The target was an alpha/beta hydrolase-fold protein from Acinetobacter baumannii.

Target sequence: SIVRGIANSKIGFGDLILLLRYFFKLKVSTHPNSQQQSLYGHSFGGLFVLYHFFQKPTAFQRYFAASPSLWFDQGMLFRELEQWQSQKQTVFPMLMTTVGTHEQGGPHTQFNQRINKDDFFKVLENKRSDQFTYWHFNNPAEQHITNLYASLPKALMFASCQNLESCKSLFDEPSQKTAK

Starting minibinder sequence: MTAKELVDYMMRSFAEEAKQLLEEYPDDEEIIDEIIEEQLELLFLRDFVDDNPDLFDDFFGDDDDD

Here is the predicted structure of the unmutated complex.
């Protein structure tokens, strides 16, 4: 594979950073005890993850999207979110999203300026219920590329927490646990 | 739509947008670098989906796409 070929060459620190980016663009893991499958993606991989999540999939129980490319295709994910939002009650996989607070526009800066990323994540936050567990984190001072690496500890903890209760113990804030 | 069809759509849509951006900003190094990086990401995503078809057999679940 590409990873094995790179390991047999003269790899500098910059090459290692590129290798790590490649390795963590889209990943699947299986929890050894629960057999739950997690899907992780960054950027376009994050878009892939969220699109899959919105289609009510059965293959994965945990979805993690870091810095999803919300700008893509004139806001394709916003349209998918709207359709998903109108669905009747069902039990959903667990979802976590992250964004770096210093992420700038992508190759479509003008379009990125028109979308409000907070609106996208607020809709997801508003859908939380006994049937939909969702966490969003804004990673301080991270930019688009660096948010990939900043998200890995949470992604690993999210994929490896034993069950819903354990995952909530790891990620819930006290205010999230307090009912109104 | 299958996982492969989604990635193929993403690649085609981005290629068209990238062409327009390069025509509009042919000398903007920051835009050029971003386009190259995004294209590389899409190629890695395509390779991952192509190499792991069984992981995405149920990509769309029971949606009525027939």
């Amino acid at each position: 594979s590409i990873v094995r070929g790179i390991a047999n060459s003269k790899i500098g620190f910059g090459d290692l950073i590129l290798l790590l980016r490649y390795f963590f663009k889209l990943k699947v893991s299986t929890h050894p005890n629960s057999q739950q499958q997690s899907l992780y993606g960054h950027s376009f991989g994050g878009l892939f993850v969220l699109y899959h999540f919105f289609q009510k999939p059965t293959a994965f129980q945990r979805y993690f999207a870091a810095s999803p490319s919300l700008w893509f295709d004139q806001g394709m994910l916003f349209r998918e979110l709207e359709q998903w939002q109108s669905q009747k009650q069902t039990v959903f996989p667990m979802l976590m999203t992250t964004v770096g607070t210093h992420e700038q526009g992508g190759p479509h800066t003008q379009f990125n300026q028109r979308i409000n990323k907070d609106d996208f994540f607020k809709v997801l936050e508003n859908k939380r219920s006994d049937q939909f567990t969702y966490w969003h984190f804004n990673n301080p001072a991270e930019q688009h590329i660096t948010n990939l690496y900043a998200s890995l500890p949470k992604a690993l903890m999210f994929a490896s927490c034993q069950n819903l209760e354990s995952c909530k113990s790891l990620f819930d804030e006290p205010s999230q646990k307090t009912a109104k | 739509m299958t996982a492969k069809e989604l990635v193929d759509y993403m690649m085609r849509s981005f290629a068209e947008e990238a062409k327009q951006l390069l025509e509009e900003y042919p000398d903007d190094e920051e835009i050029i670098d971003e386009i190259i990086e995004e294209q590389l990401e899409l190629l890695f995503l395509r390779d991952f989906v192509d190499d792991n078809p069984d992981l995405f057999d149920d990509f769309f679940g029971d949606d009525d796409d027939d």

All structures and binding outcomes here were computed, and none was measured.

## Mutant 1: M10E

For M10E, the interface was predicted to bind far worse. The binder's Met10, in its first helix, had rested against target Phe44, Leu47 and Phe72, whereas the glutamate mutant could not be placed reliably. Burying a charge in that nonpolar patch was probably too costly. The starting design remained the incumbent.

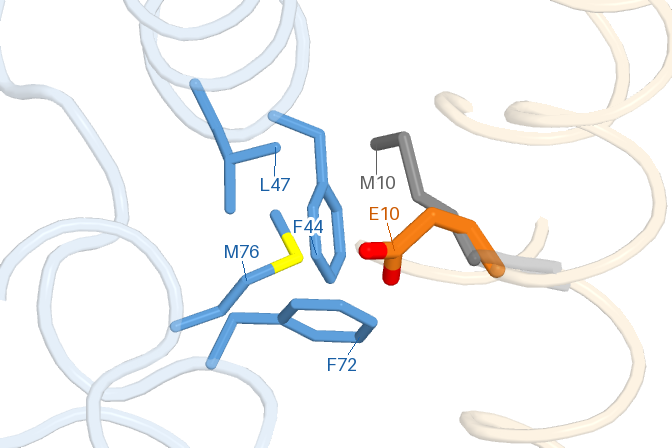
M10E laid onto the earlier pose, with the old side chain gray, the new one orange, and target Phe44, Leu47, Phe72 and Met76 blue. The close-ups each come from a single predicted structure, whose polar contacts are dashed; the text counts only contacts that most of the models share.

## Mutant 2: S13I

Predicted binding under S13I was improved. The binder's Ser13 had touched only target Phe72; isoleucine reached Asp73 too, and binder Glu17 gained a hydrogen bond to the Asp73 backbone. The larger nonpolar side chain probably covered the aromatic ring better. This mutant became the incumbent.

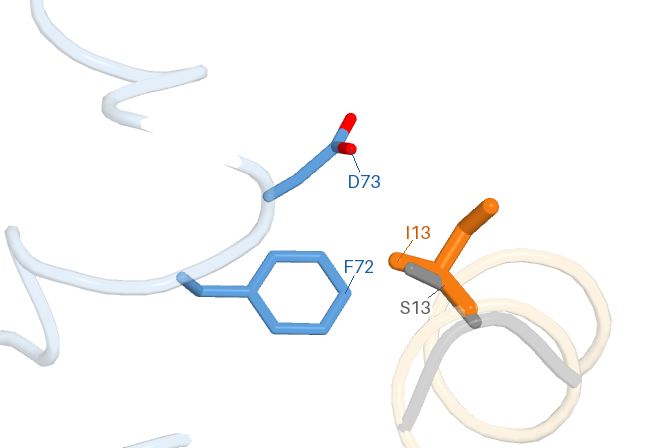
S13I beside target Phe72 and Asp73.

## Mutant 3: E41L

E41L was modelled as probably a much worse binder and was discarded. Glu41, in the binder's second helix, had formed a salt bridge with target Lys25 and a hydrogen bond with Ser43. Leucine could make neither and lay against target Phe24 instead. Other contacts shifted too, but the lost polar pairing was the likeliest cause.

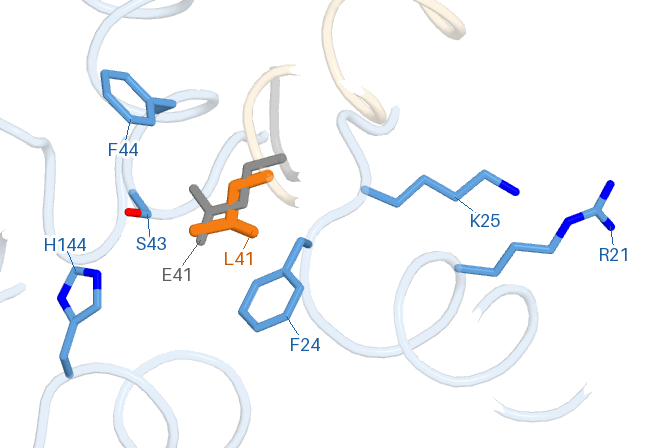
E41L with target residues including Arg21, Phe24, Lys25 and Ser43.

## Mutant 4: I13V, L40Y, L45F

With I13V, L40Y and L45F, the interface was expected to bind far worse, and the incumbent stayed. No dependable complex emerged. Valine trimmed the binder's contact residue at target Phe72, while phenylalanine may have crowded the space Leu45 had occupied against target Leu26 and Phe44. Binder Leu40 had lacked a consistent partner. No single substitution could be blamed.

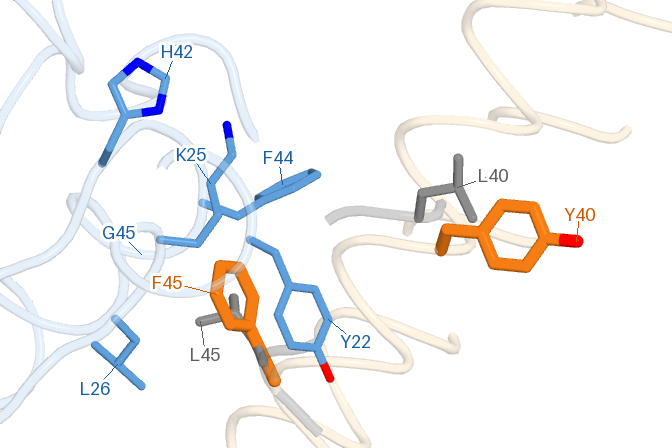
L45F and L40Y near target Tyr22, Lys25, Leu26 and Phe44.

## Mutant 5: E24S, E34Y

Computed binding under E24S and E34Y was essentially preserved, and neither was kept. Binder position 24 had no stable target contact either way. Tyr34 exchanged the glutamate's contact with target Pro107 for His108 and Phe111, while binder Glu17 lost its hydrogen bond to the Asp73 backbone. Gains and losses may have cancelled.

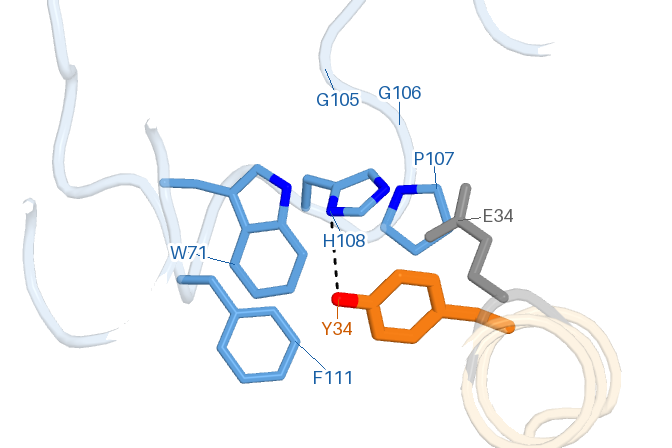
E34Y near target Pro107, His108 and Phe111.

## Mutant 6: E38I, L42F, F48W

The combination of E38I, L42F and F48W was predicted to be a much worse binder and was dropped. The binder's Glu38 and Leu42 had both met target Phe44, and its Phe48 had met target Leu26. The mutant's placement was uncertain. Bulkier side chains may have overfilled this face of the helix, though their separate effects were unknown.

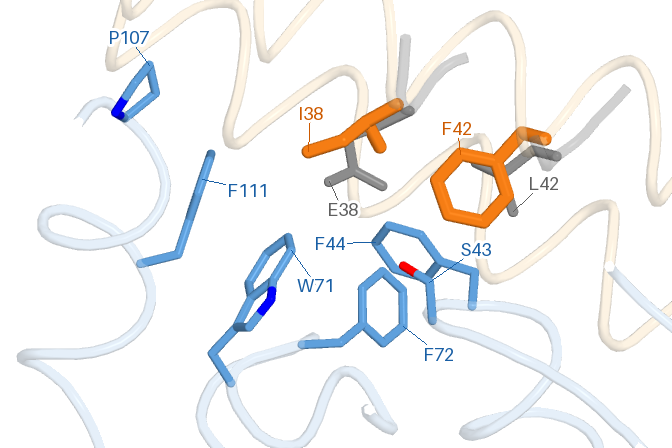
E38I and L42F near target Ser43, Phe44, Trp71 and Phe72.

## Mutant 7: L21M, L40K, E41F

For L21M, L40K and E41F together, the modelled interface bound far worse, so the incumbent stood. No reliable arrangement was found. The binder's Leu21 and Leu40 had made no consistent target contacts, but Glu41 had paired with target Lys25. As with E41L, losing that carboxylate was a plausible cause, here possibly compounded by the added positive charge.

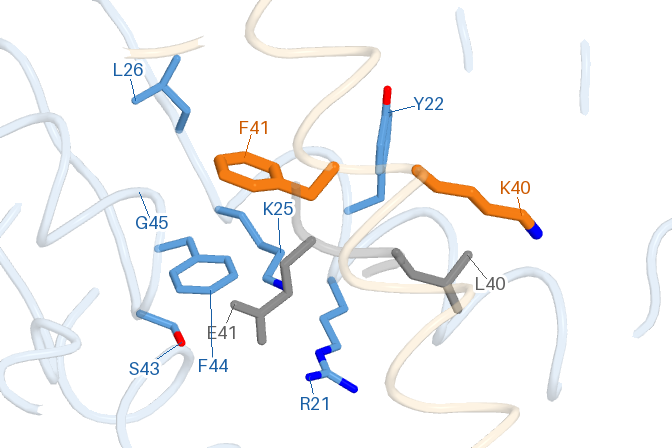
E41F and L40K near target Arg21, Tyr22, Lys25 and Ser43.

## Mutant 8: L42E, F59M

Predicted binding under L42E and F59M was severely impaired, and both were rejected. The binder's Leu42 had leaned on target Phe44, and Phe59, in its third helix, on target His52 and Phe60. The mutant had no trustworthy bound position. Either the charge beside a nonpolar ring or the loss of an aromatic side chain could have been responsible.

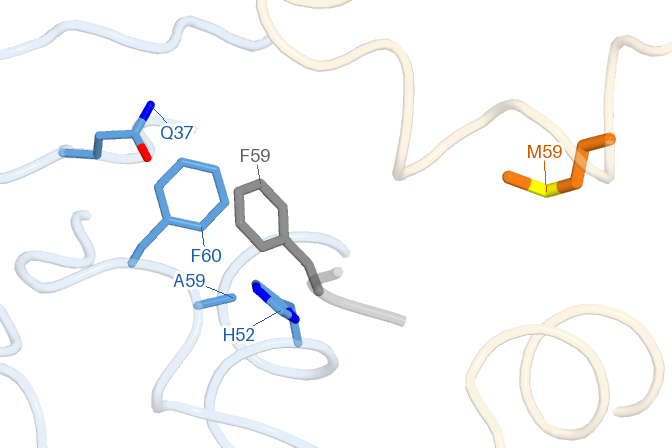
F59M laid onto the earlier pose, near target Gln37, His52, Ala59 and Phe60.

## Mutant 9: D62E

D62E was computed to be probably neutral and was not retained. Neither acid at this position in the binder's tail engaged the target steadily. Binder Phe44 picked up a contact with target Lys25, without evident benefit.

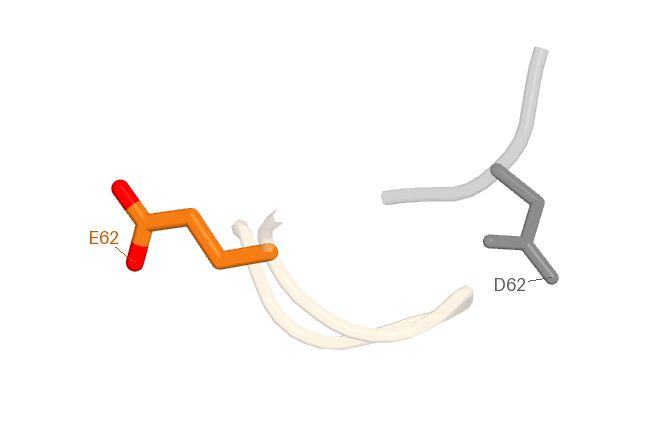
D62E, with the old binder laid onto the new pose and no target residue close enough to draw.

## Mutant 10: F44A

For F44A, the interface was predicted to bind about the same, leaving the incumbent in place. The binder's Phe44 had touched target Tyr22; alanine still did, and met Lys25 as well. The ring apparently contributed little that a methyl group could not.

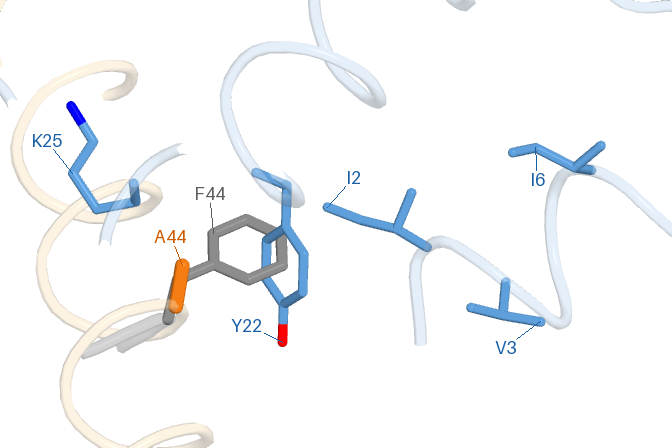
F44A with target residues including Tyr22 and Lys25.

## Mutant 11: L45I, D54E

Modelled binding under L45I and D54E was improved, making this the new incumbent. Binder Ile45 kept leucine's partners, target Leu26 and Phe44, while position 54 still had no steady contact. Binder Glu41 now reached target Phe44, and binder Phe48 reached Val28. Isoleucine's branching may have seated the helix better, but it was not tested alone.

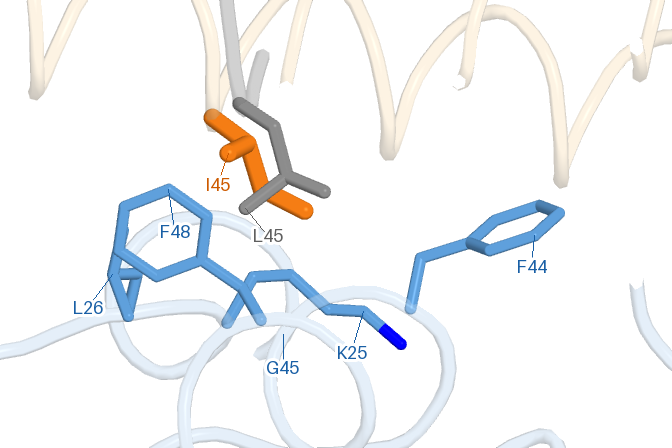
L45I near target Lys25, Leu26, Phe44 and Phe48.

## Mutant 12: L42Y, I45M

The L42Y and I45M mutant was predicted to be a much worse binder and was set aside. Both binder positions had pressed against target Phe44, with Ile45 also meeting Leu26, and the new complex could not be modelled with confidence. This patch may have preferred compact, branched side chains to larger or longer ones.

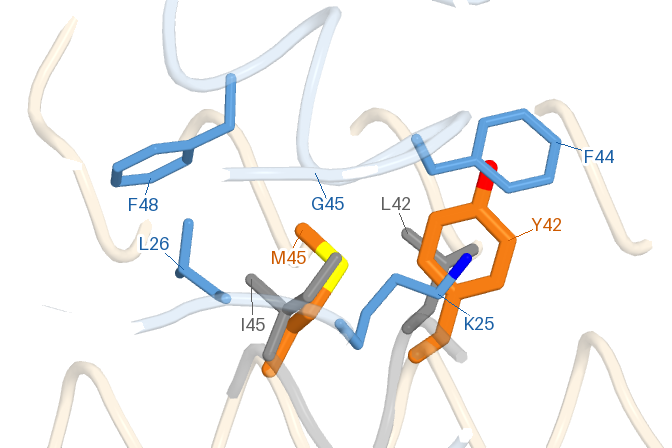
I45M and L42Y near target Leu26, Phe44 and Phe48.

## Mutant 13: F56W, D58E, F60N

With F56W, D58E and F60N, the interface was expected to bind better, and all were carried forward. In the binder's third helix, Trp56 retained target Leu39, Phe48 and Phe60, trading His52 for Val28. Glu58 kept the backbone hydrogen bond to target Lys56 and added contact with Ala59. Asn60 gave up only a glancing touch on Lys56. The broader indole may have filled its hydrophobic site better, although credit could not be divided.

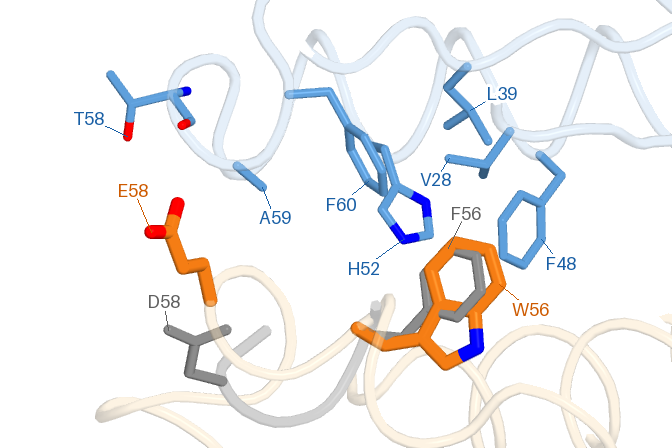
F56W and D58E near target Val28, Leu39, Phe48, Ala59 and Phe60.

## Mutant 14: M10Y, E34L, V49Q

Computed binding under M10Y, E34L and V49Q was heavily impaired, and none was kept. The binder lost Met10 from its nonpolar patch, Glu34 from target Pro107 and Val49 from target Phe48, and no credible placement resulted. A rigid tyrosine might not have fitted where methionine did, and glutamine put a polar group against an aromatic surface; either could have mattered.

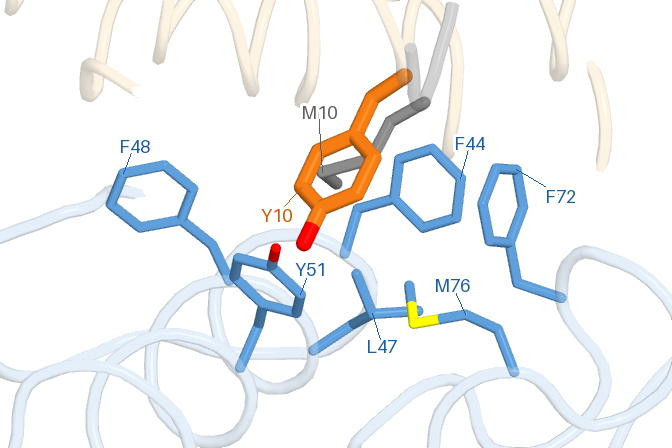
M10Y among target residues including Phe44, Leu47, Phe48 and Phe72.

## Mutant 15: I13V, I45P

I13V with I45P was modelled as probably a much worse binder, so the incumbent stayed. Its position on the target was unresolved. Binder Ile45 had contacted target Lys25, Leu26 and Phe44, and proline, lacking a backbone NH, probably disrupted the helix there. Val13 again came with another change, leaving its own effect unknown.

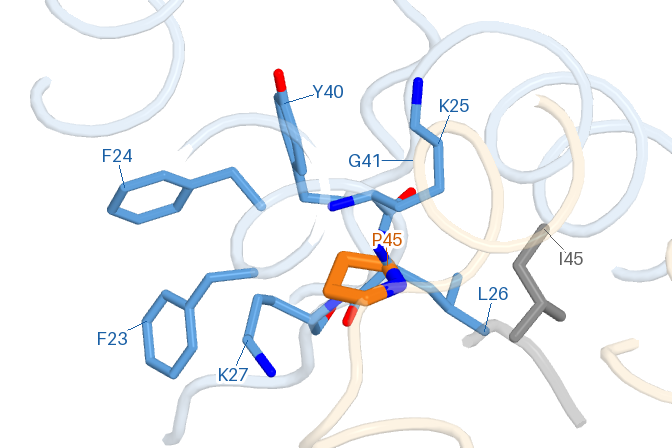
I45P laid onto the earlier pose, near target Phe24, Lys25, Leu26 and Lys27.

## Mutant 16: A18S, F48Y

For A18S with F48Y, the predicted interface bound better, and the mutant became the incumbent. Binder Ser18 formed a hydrogen bond to target His108, where alanine had had no regular partner. Binder Tyr48 kept phenylalanine's contacts with target Leu26 and Lys27 and hydrogen-bonded to the Val28 backbone. Binder Glu41 lost its bond to target Ser43, but one or both new hydroxyls probably more than compensated.

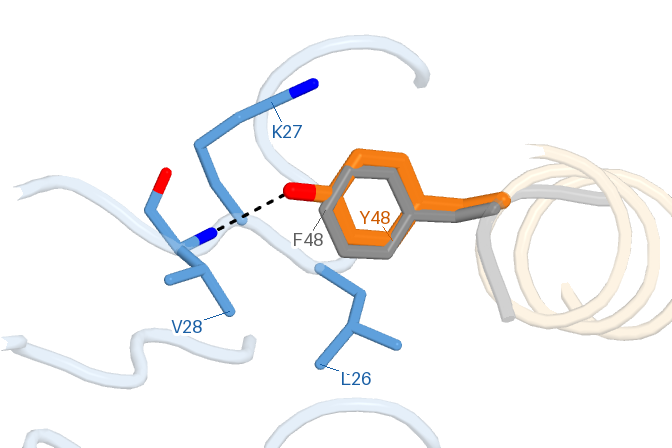
F48Y beside target Leu26, Lys27 and Val28.

## Mutant 17: F44D, Y48F

Predicted binding under F44D and Y48F was impaired, and both were discarded. Binder Asp44 lost target Tyr22 and only grazed Lys25, while restoring phenylalanine at binder position 48 removed the hydrogen bond to target Val28. Since alanine had been tolerated at position 44, the missing hydroxyl or the new charge seemed likelier causes than the missing ring.

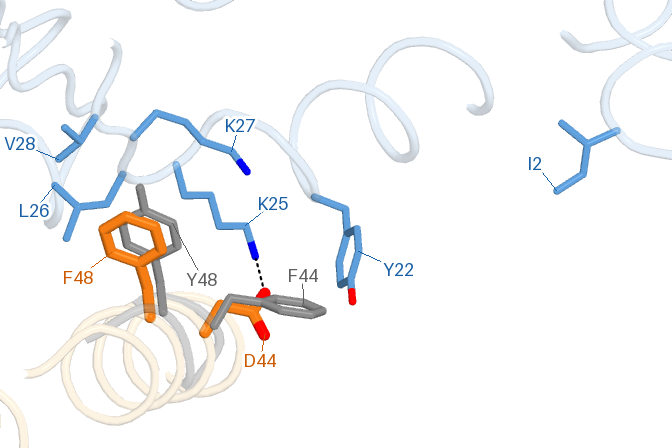
Y48F and F44D near target Tyr22, Lys25, Leu26, Lys27 and Val28.

## Mutant 18: S18Y

S18Y was computed to be a much worse binder and was rejected. Binder Ser18 had hydrogen-bonded to target His108, and the tyrosine mutant gave no convincing complex. Alanine had been accommodated without that bond, so excess bulk was the more likely problem.

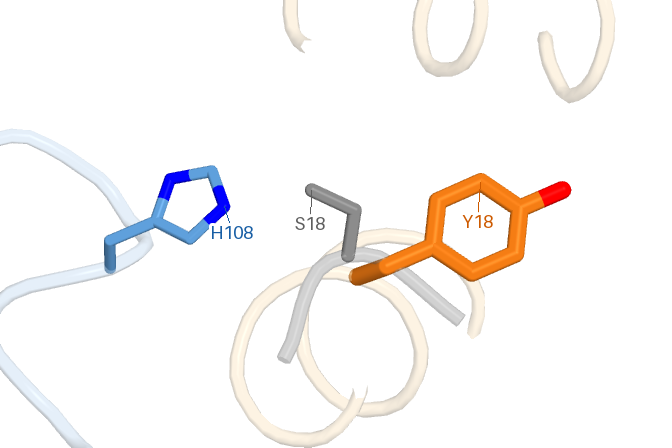
S18Y laid onto the earlier pose, beside target His108.

## Final design

Mutant 16 was the best overall, carrying S13I, A18S, L45I, F48Y, D54E, F56W, D58E and F60N. Its interface was modelled confidently, and it was predicted to bind far better than the starting design.

Final sequence: MTAKELVDYMMRIFAEESKQLLEEYPDDEEIIDEIIEEQLELLFIRDYVDDNPELWDEFNGDDDDD

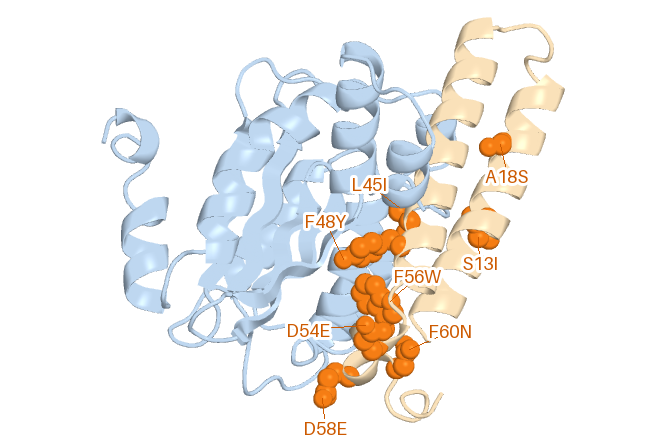
The final complex, with the target pale blue, the binder pale orange and the side chains that differ from the start as orange spheres.

The predictions favored a hydrophobic core against target Phe44, Leu47, Phe48 and Phe72. On the binder, that meant flexible, nonpolar Met10, isoleucine at 13, and branched aliphatic residues at 42, 45 and 49, with Trp56 and Phe59 supplying aromatic surface in the third helix. Around this core they favored well-matched polar groups: Glu41 paired with target Arg21 and Lys25, a small Ser18 at target His108, and Tyr48 at the target's Val28 backbone. Support for positions 42, 45, 48, 49, 56 and 59 came only from combined substitutions.

The predictions argued most directly against a charge at binder position 10, a hydrophobic replacement for Glu41 and bulk at 18. Combined mutants also cautioned against large rings or charge at 42, and phenylalanine, methionine or proline at 45.